A binder for this site has to cover a patch of hydrocarbon while also accommodating the polar groups around it. The target is a Stage 0 sporulation protein A homolog from Eubacteriales. Its helices present phenylalanine, alanine, isoleucine and leucine side chains close to a tyrosine and several charged residues, and an adjoining loop offers hydroxyl and backbone groups. Burying the nonpolar surface is generally favorable, but any polar group covered along with it needs a partner in place of water.

The target sequence is: MKRILIVDDSPDFLDALSYILKKHYEVTTAGGVAEAKAGLLTSAFDVICSDYYMADGTGLDLLEFCKQEKISVSFILMSATWEQHIVIEAKLYGAVFVEKTDSDLLSVIRENAD

The starting binder is: SSELLEDIREVQRMYERFLERFEAGRARFAFSGSGSAASMAQELEQMTRLFRNLIRYYERELARQ

In silico complex, binder last:
């Protein structure tokens, strides 16, 4: 079973998304950048799905961390809004971008996990 | 398909709990942190769209059965 890390500082978003994904995947959640980094150092994941703006940093911080630590993971960068700089940053790091309110959010996650 | 119906109900309950917490937060701290009326309205709209999309996901799965 594929392992997914979901990173977002909204507990309601984490609960809702993990509820759906747990039917098909082993899901771990993190409430921010620091917690996500700790999880990445102690466990292996197939996919990380991270919000961009968080109270203690950004999804770009996590992308850079994965590159610096040579952590091999499929990275999905989420944002509440479409912003050109976020899309460009995702492309530069080989990450997939998706809006959190996109009706295809779940399809994007599953395509990158399967 | 009773499992999918229960999933829809659970996501609906999650949305209701979000609304309760959101309203309580708005009533207590109209400007807490970076909170402005516009920022709070945007958050409500975004989370409402998220929950709607999750429910529609299950509804599509149910229709396929």

All structures here are computed, and every effect on binding is a judgment drawn from a prediction model's assessment of the interface, not a measurement.

The binder meets the target with two helices. The first lies along the target's Asp12, Asp15, Ala16, Tyr19 and Lys23. The second covers the target's Phe13, Ala16, Ile20 and Leu106 and reaches the loop bearing Thr101 and Ser103. Each variant is made from, and compared with, the baseline, meaning the highest-ranked design up to that point.

The variant E3Q+D7W is predicted to be very harmful. In the baseline, the binder's Asp7 rests against the target's Tyr19, hydrogen-bonds to it and forms a salt bridge with the target's Lys23, while the binder's Glu3 has no lasting contact. The variant cannot be placed reliably on the target. Exchanging a small carboxylate for a bulky, neutral indole is the likelier cause, although the two changes are not separated.

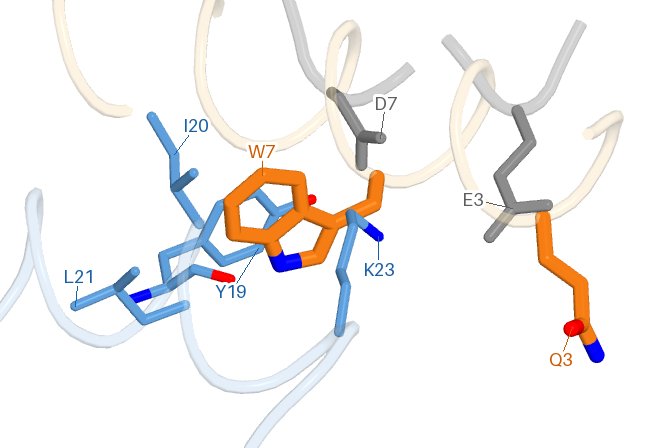
E3Q+D7W laid onto the baseline pose near the target's Tyr19, Ile20 and Lys23, with old side chains in gray, new ones in orange and target residues in blue. Only one of the repeated predictions is pictured each time, with dashes for its possible hydrogen bonds; the description keeps to bonds found in a majority of the models.

V11M is expected to enhance affinity. The binder's Val11 touches the target's Tyr19, whereas methionine at this position contacts Ala16 and Ile20 on the same target helix. Valine is short and branches close to the backbone, so the longer, flexible side chain probably helps by reaching nonpolar surface that valine cannot. Met11 becomes part of the baseline.

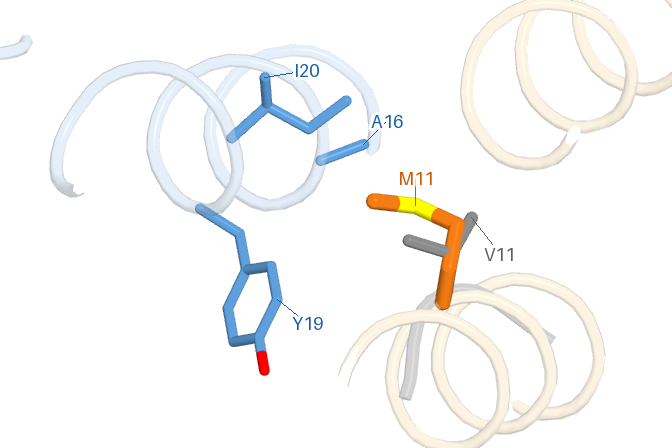
V11M beside the target's Ala16, Tyr19 and Ile20.

With L54F, predicted binding is greatly improved. The binder's Leu54 already lies against the target's Ala16, Ile20 and Leu106. Phenylalanine keeps these partners and extends to the target's Leu17 and Leu105, spanning nonpolar residues from two separate stretches of the chain. The inference is that leucine leaves this hydrophobic hollow underfilled and the broad ring fits it more completely. The change is carried forward.

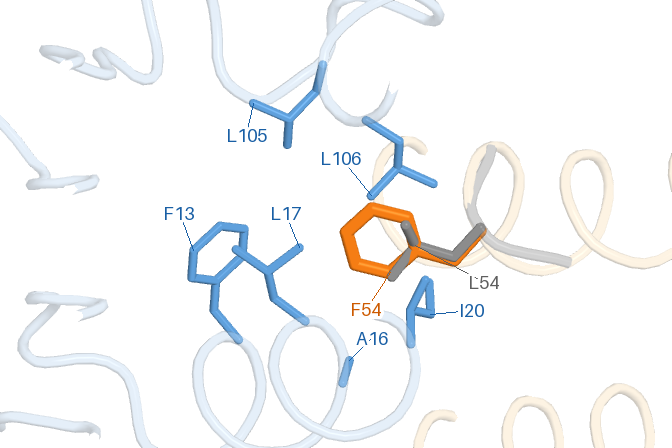
L54F among the target's Phe13, Ala16, Leu17, Ile20, Leu105 and Leu106.

E61L is predicted to be harmless, but no help either. Neither glutamate nor leucine at binder position 61 makes a persistent contact with the target. An added hydrophobic group has little to offer without a surface to cover, and the baseline keeps Glu61.

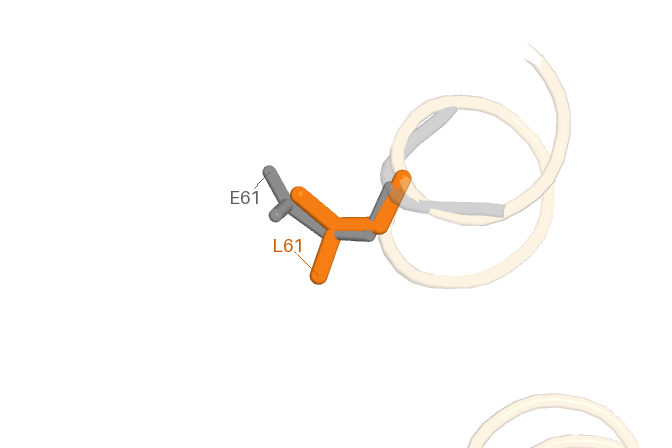
E61L, with no target residue near enough to be drawn.

F18K is predicted to impair binding severely. The binder's Phe18 lies against the target's Asp12, so on charge alone a lysine might seem the better neighbor, yet the variant has no dependable bound arrangement. The ring may supply a shape, or a support for the binder's own helices, that a flexible charged chain cannot. A nearby opposite charge does not guarantee a useful salt bridge.

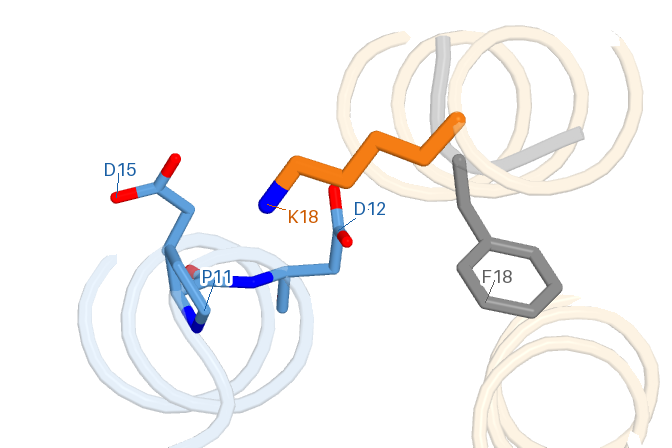
F18K laid onto the baseline pose near the target's Pro11, Asp12 and Asp15.

The pair F18Q+Q42V also ranks far lower. It replaces the ring beside the target's Asp12 with a neutral amide and alters the binder's Gln42, which only grazes the target's Thr81. The model again fails to settle on a complex. The loss of Phe18 is the natural suspect, though this variant alone cannot clear Val42.

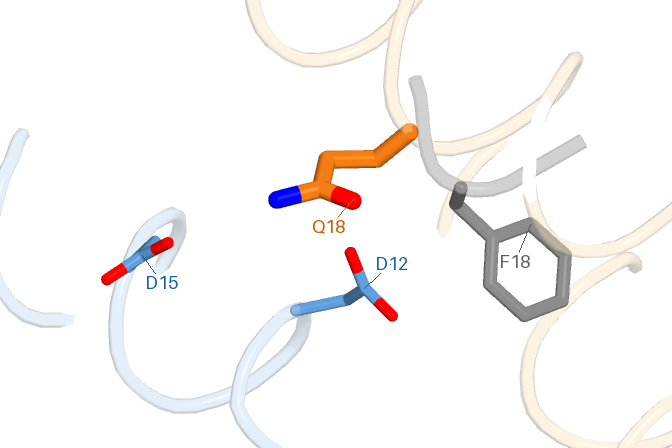
F18Q, from F18Q+Q42V, laid onto the baseline pose near the target's Asp12 and Asp15.

E3K+R49Y is expected to reduce affinity sharply. Tyrosine at binder position 49 touches the target's Thr101 just as arginine does, while Lys3 gives up the faint contact that the baseline's Glu3 makes with the target's Lys23.

The larger differences lie elsewhere. The binder's Gln46 gains a hydrogen bond to the target's Lys100, and its Asn53 gains one to the backbone of the target's Asp102. However, the binder's Asp7, Phe54 and Tyr57 lose their packing against the target's Tyr19, Leu105 and Ile20, respectively, and the binder's Glu43 comes close to the like charge of the target's Asp12. This suggests a shift toward the loop in which new hydrogen bonds fail to repay lost packing. Which change drives it is unresolved.

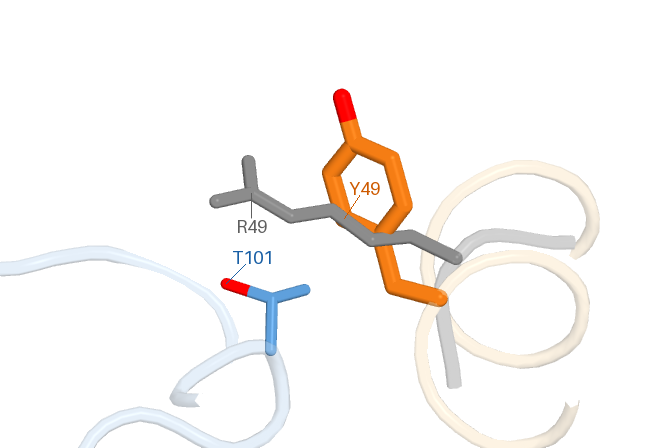
R49Y, from E3K+R49Y, beside the target's Thr101.

D7Q ranks lower than the baseline. Glutamine still lies against the target's Tyr19, but both the hydrogen bond to that residue and the salt bridge to the target's Lys23 disappear. Because this change is made alone, it supports the view that the binder's Asp7 contributes through its carboxylate, which can accept a bond from a phenol while pairing with an ammonium group. A neutral amide reproduces only the packing.

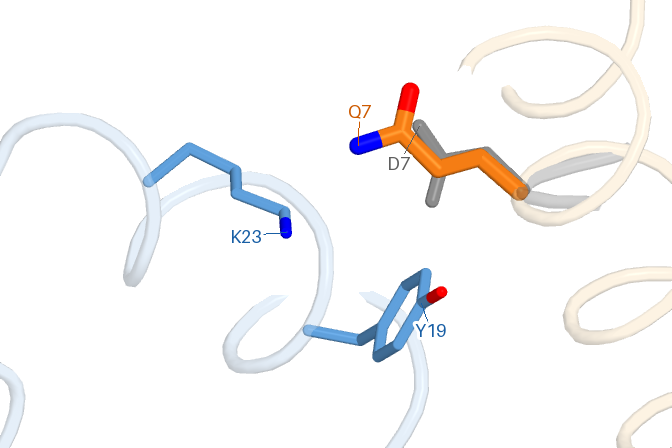
D7Q beside the target's Tyr19 and Lys23.

For E3D+Y58M, predicted binding is much reduced. The baseline's Tyr58 sits against the target's Tyr19 and Ile20, whereas methionine barely reaches Ile20 and leaves Tyr19. The shorter Asp3 also loses the binder's marginal contact with the target's Lys23. Removing the broad tyrosine side chain looks like the greater loss, but that assignment is an inference from a double change.

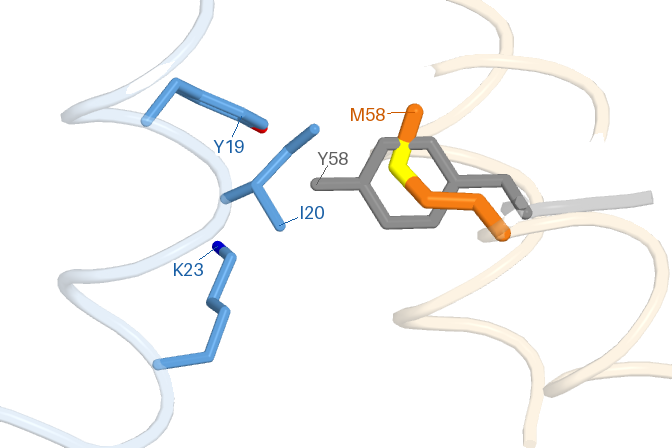
Y58M, from E3D+Y58M, near the target's Tyr19, Ile20 and Lys23.

S39L+L50I is predicted to be helpful. Binder position 39 has no stable contact as either serine or leucine, and Ile50 meets the same target residues as Leu50: Phe13, Lys100 and Thr101. The contacts therefore do not explain the gain. Isoleucine's different branching could refine the fit, or leucine's preference for helices could steady the binder. Both changes enter the baseline, with neither credited individually.

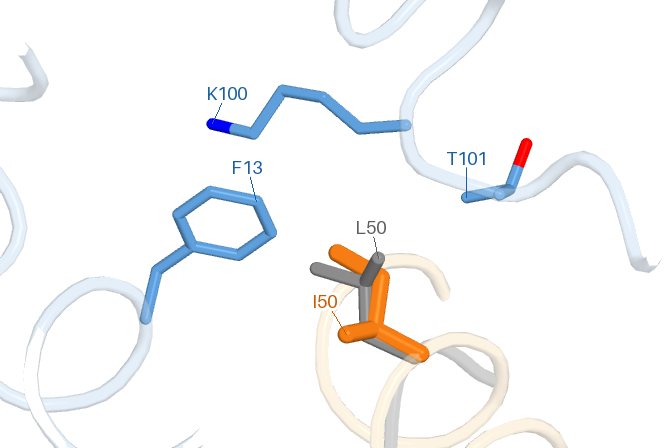
L50I, from S39L+L50I, beside the target's Phe13, Lys100 and Thr101.

Y58F is predicted to be strongly harmful. It removes only the hydroxyl from the binder ring that lies against the target's Tyr19 and Ile20, yet the position of the binder becomes uncertain. No hydrogen bond is assigned to Tyr58 in the baseline, so the contacts leave the size of this effect unexplained. Taken with the methionine variant, the result suggests that the whole phenol matters, perhaps because its polar tip suits the edge of the hydrophobic patch.

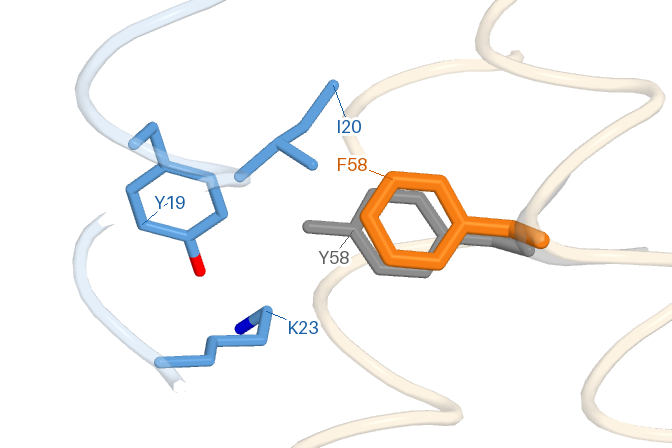
Y58F near the target's Tyr19, Ile20 and Lys23.

A large drop in affinity is expected for D7L+N53H. Leucine cannot make the binder's polar links to the target's Tyr19 and Lys23. Histidine replaces the binder's Asn53, which hydrogen-bonds to the backbone of the target's Thr101 and touches Ser103 in that loop. No trustworthy complex emerges. With polar anchors disturbed on both helices at once, the cost of the histidine cannot be read separately.

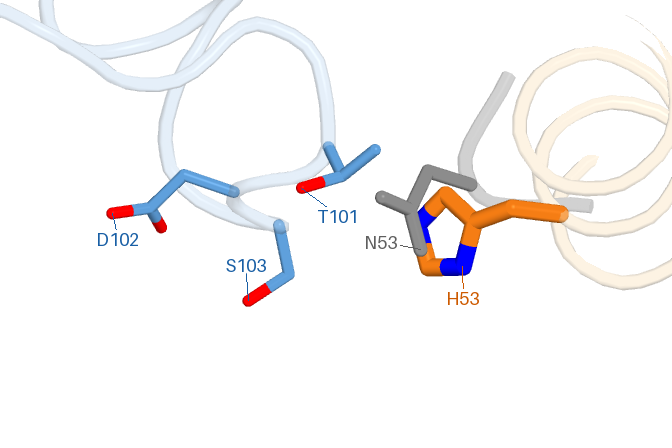
N53H, from D7L+N53H, laid onto the baseline pose near the target's Thr101, Asp102 and Ser103.

Q46N leaves predicted binding essentially unchanged. The binder's amide side chain becomes one methylene shorter and still touches the target's Thr101. This contact appears undemanding about reach, and the baseline retains Gln46.

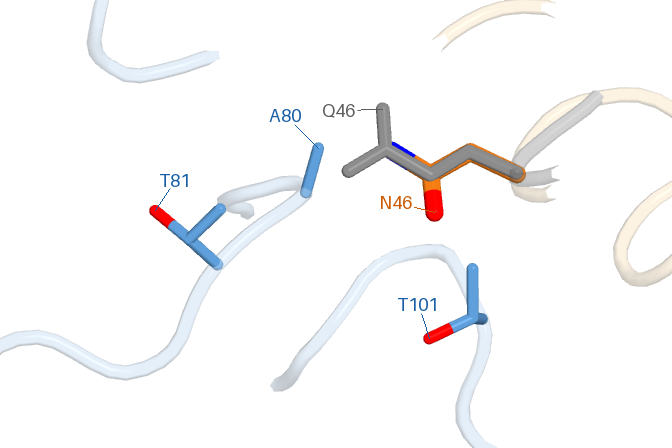
Q46N near the target's Ala80, Thr81 and Thr101.

A41D ranks about level with the baseline and is not adopted. Binder position 41 makes no sustained contact before or after the change, so the new carboxylate presumably stays in water, neither attracted nor repelled by the target to any useful degree.

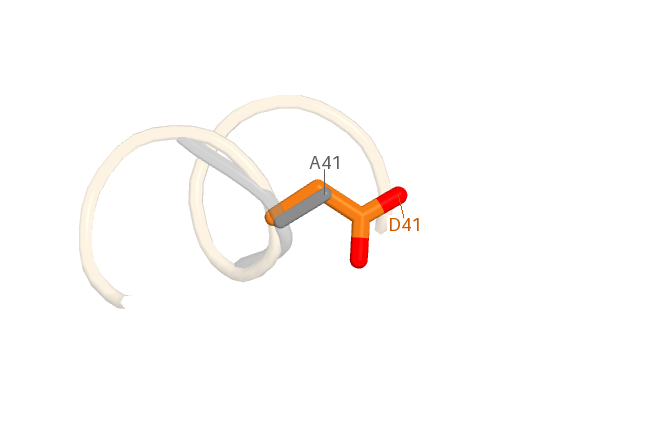
A41D, with no target residue within drawing distance.

F51N is expected to reduce affinity greatly. The binder's Phe51 covers the target's Ala16, and with asparagine in its place the model finds no convincing way to seat the binder. Alanine's methyl group leaves room for a large neighbor and offers no side-chain hydrogen bond. A small amide would probably leave a gap while bringing polar atoms into a nonpolar setting.

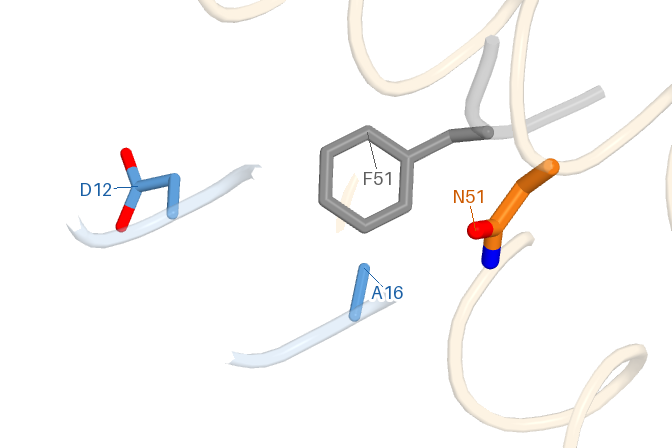
F51N near the target's Asp12 and Ala16.

F18Q on its own is predicted to impair binding heavily. The binder again gives up the ring that lies against the target's Asp12, and no well-defined complex results. The change is thus damaging in the model even without Q42V. Since both a cationic and a neutral polar replacement fare poorly, the bulk or nonpolar character of the binder's Phe18 seems to matter more than a chance to bond with the aspartate.

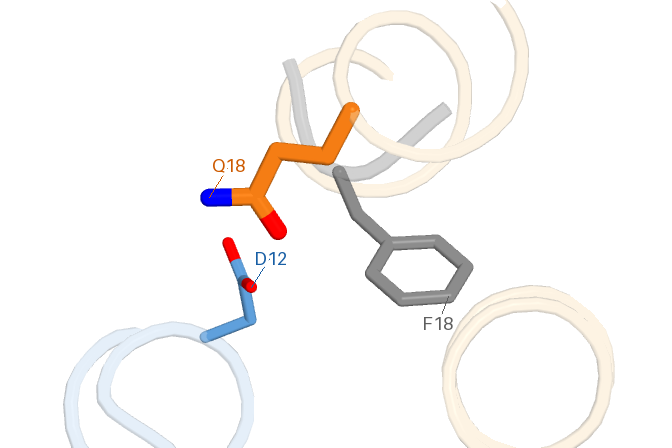
F18Q laid onto the baseline pose beside the target's Asp12.

The double charge reversal E23R+E43R is predicted to be harmless. Neither binder position holds a steady contact with the target, as glutamate or as arginine. A salt bridge appears elsewhere, between the binder's Glu3 and the target's Lys23, but brings no clear advantage, perhaps because an ion pair at the rim competes with water. The baseline stays as it is.

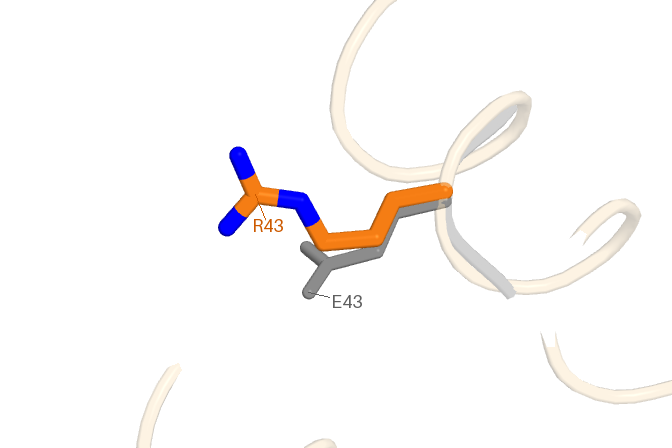
E43R, from E23R+E43R, with no target residue close enough to show.

With R49Q, predicted binding is about the same. Glutamine touches the target's Thr101 as arginine does, which implies that the positive charge at binder position 49 is dispensable. Arg49 remains, since the replacement brings no gain.

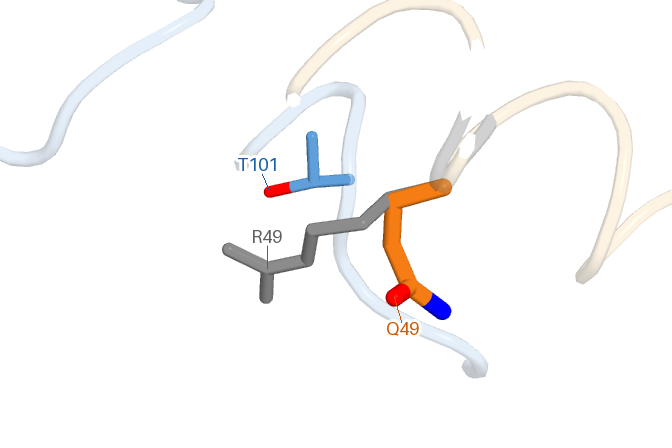
R49Q beside the target's Thr101.

D7E+I50P ranks much lower. The binder's Glu7 preserves the contacts of aspartate with the target's Tyr19 and Lys23 and adds packing against that lysine. Pro50 still touches the target's Phe13 and Thr101 but loses Lys100, and the binder's Gln46 parts from the target's Thr101. Proline lacks the backbone NH needed within a helix, so distortion of the second helix is the more plausible cause. Glutamate is not tested alone, however, and cannot be declared neutral.

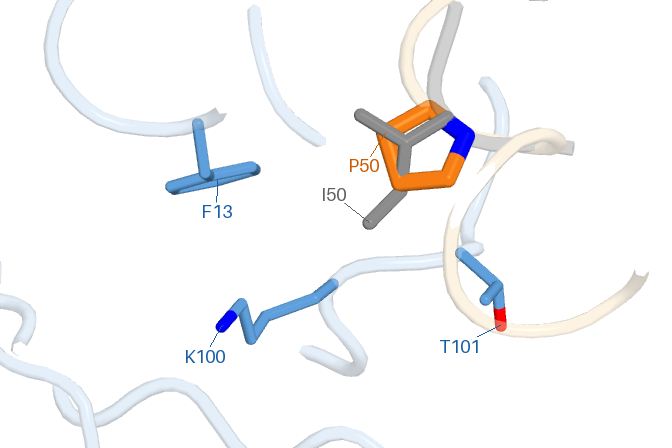
I50P, from D7E+I50P, near the target's Phe13, Lys100 and Thr101.

The best design overall carries V11M, S39L, L50I and L54F. It ranks far higher than the starting binder, and its interface is predicted with confidence.

Its sequence is: SSELLEDIREMQRMYERFLERFEAGRARFAFSGSGSAALMAQELEQMTRIFRNFIRYYERELARQ

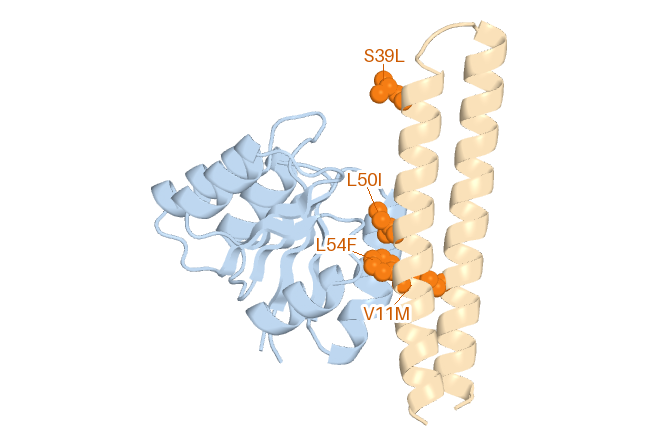
The final complex, with the target in pale blue, the binder in pale orange and the side chains that differ from the start as orange spheres.

The predictions favor a binder that fills the hydrophobic surface around the target's Ala16, Leu17, Ile20, Leu105 and Leu106. That calls for a large aromatic side chain at binder position 54 and a long nonpolar one at 11, with phenylalanine retained at 51. Isoleucine at binder position 50 suits the target's Phe13 and the neighboring loop, although its benefit is seen only together with Leu39. The binder's Met14, Met47 and Tyr57 complete the packing but are untested.

At the margins, the predictions favor a carboxylate at binder position 7 for the target's Tyr19 and Lys23, tyrosine at 58, and phenylalanine at 18 despite its acidic neighbor. The binder's Asn53 and Arg21 keep their modelled links to the target's Thr101 backbone and Asp12, though neither is probed alone. Binder positions 46 and 49 accept the amide replacements tried, and changes away from the target at 23, 41, 43 and 61 make little difference. The changes to avoid are polar replacements for the binder's Phe18 and Phe51, loss of the charge at 7 or the hydroxyl at 58, and probably proline within the second helix.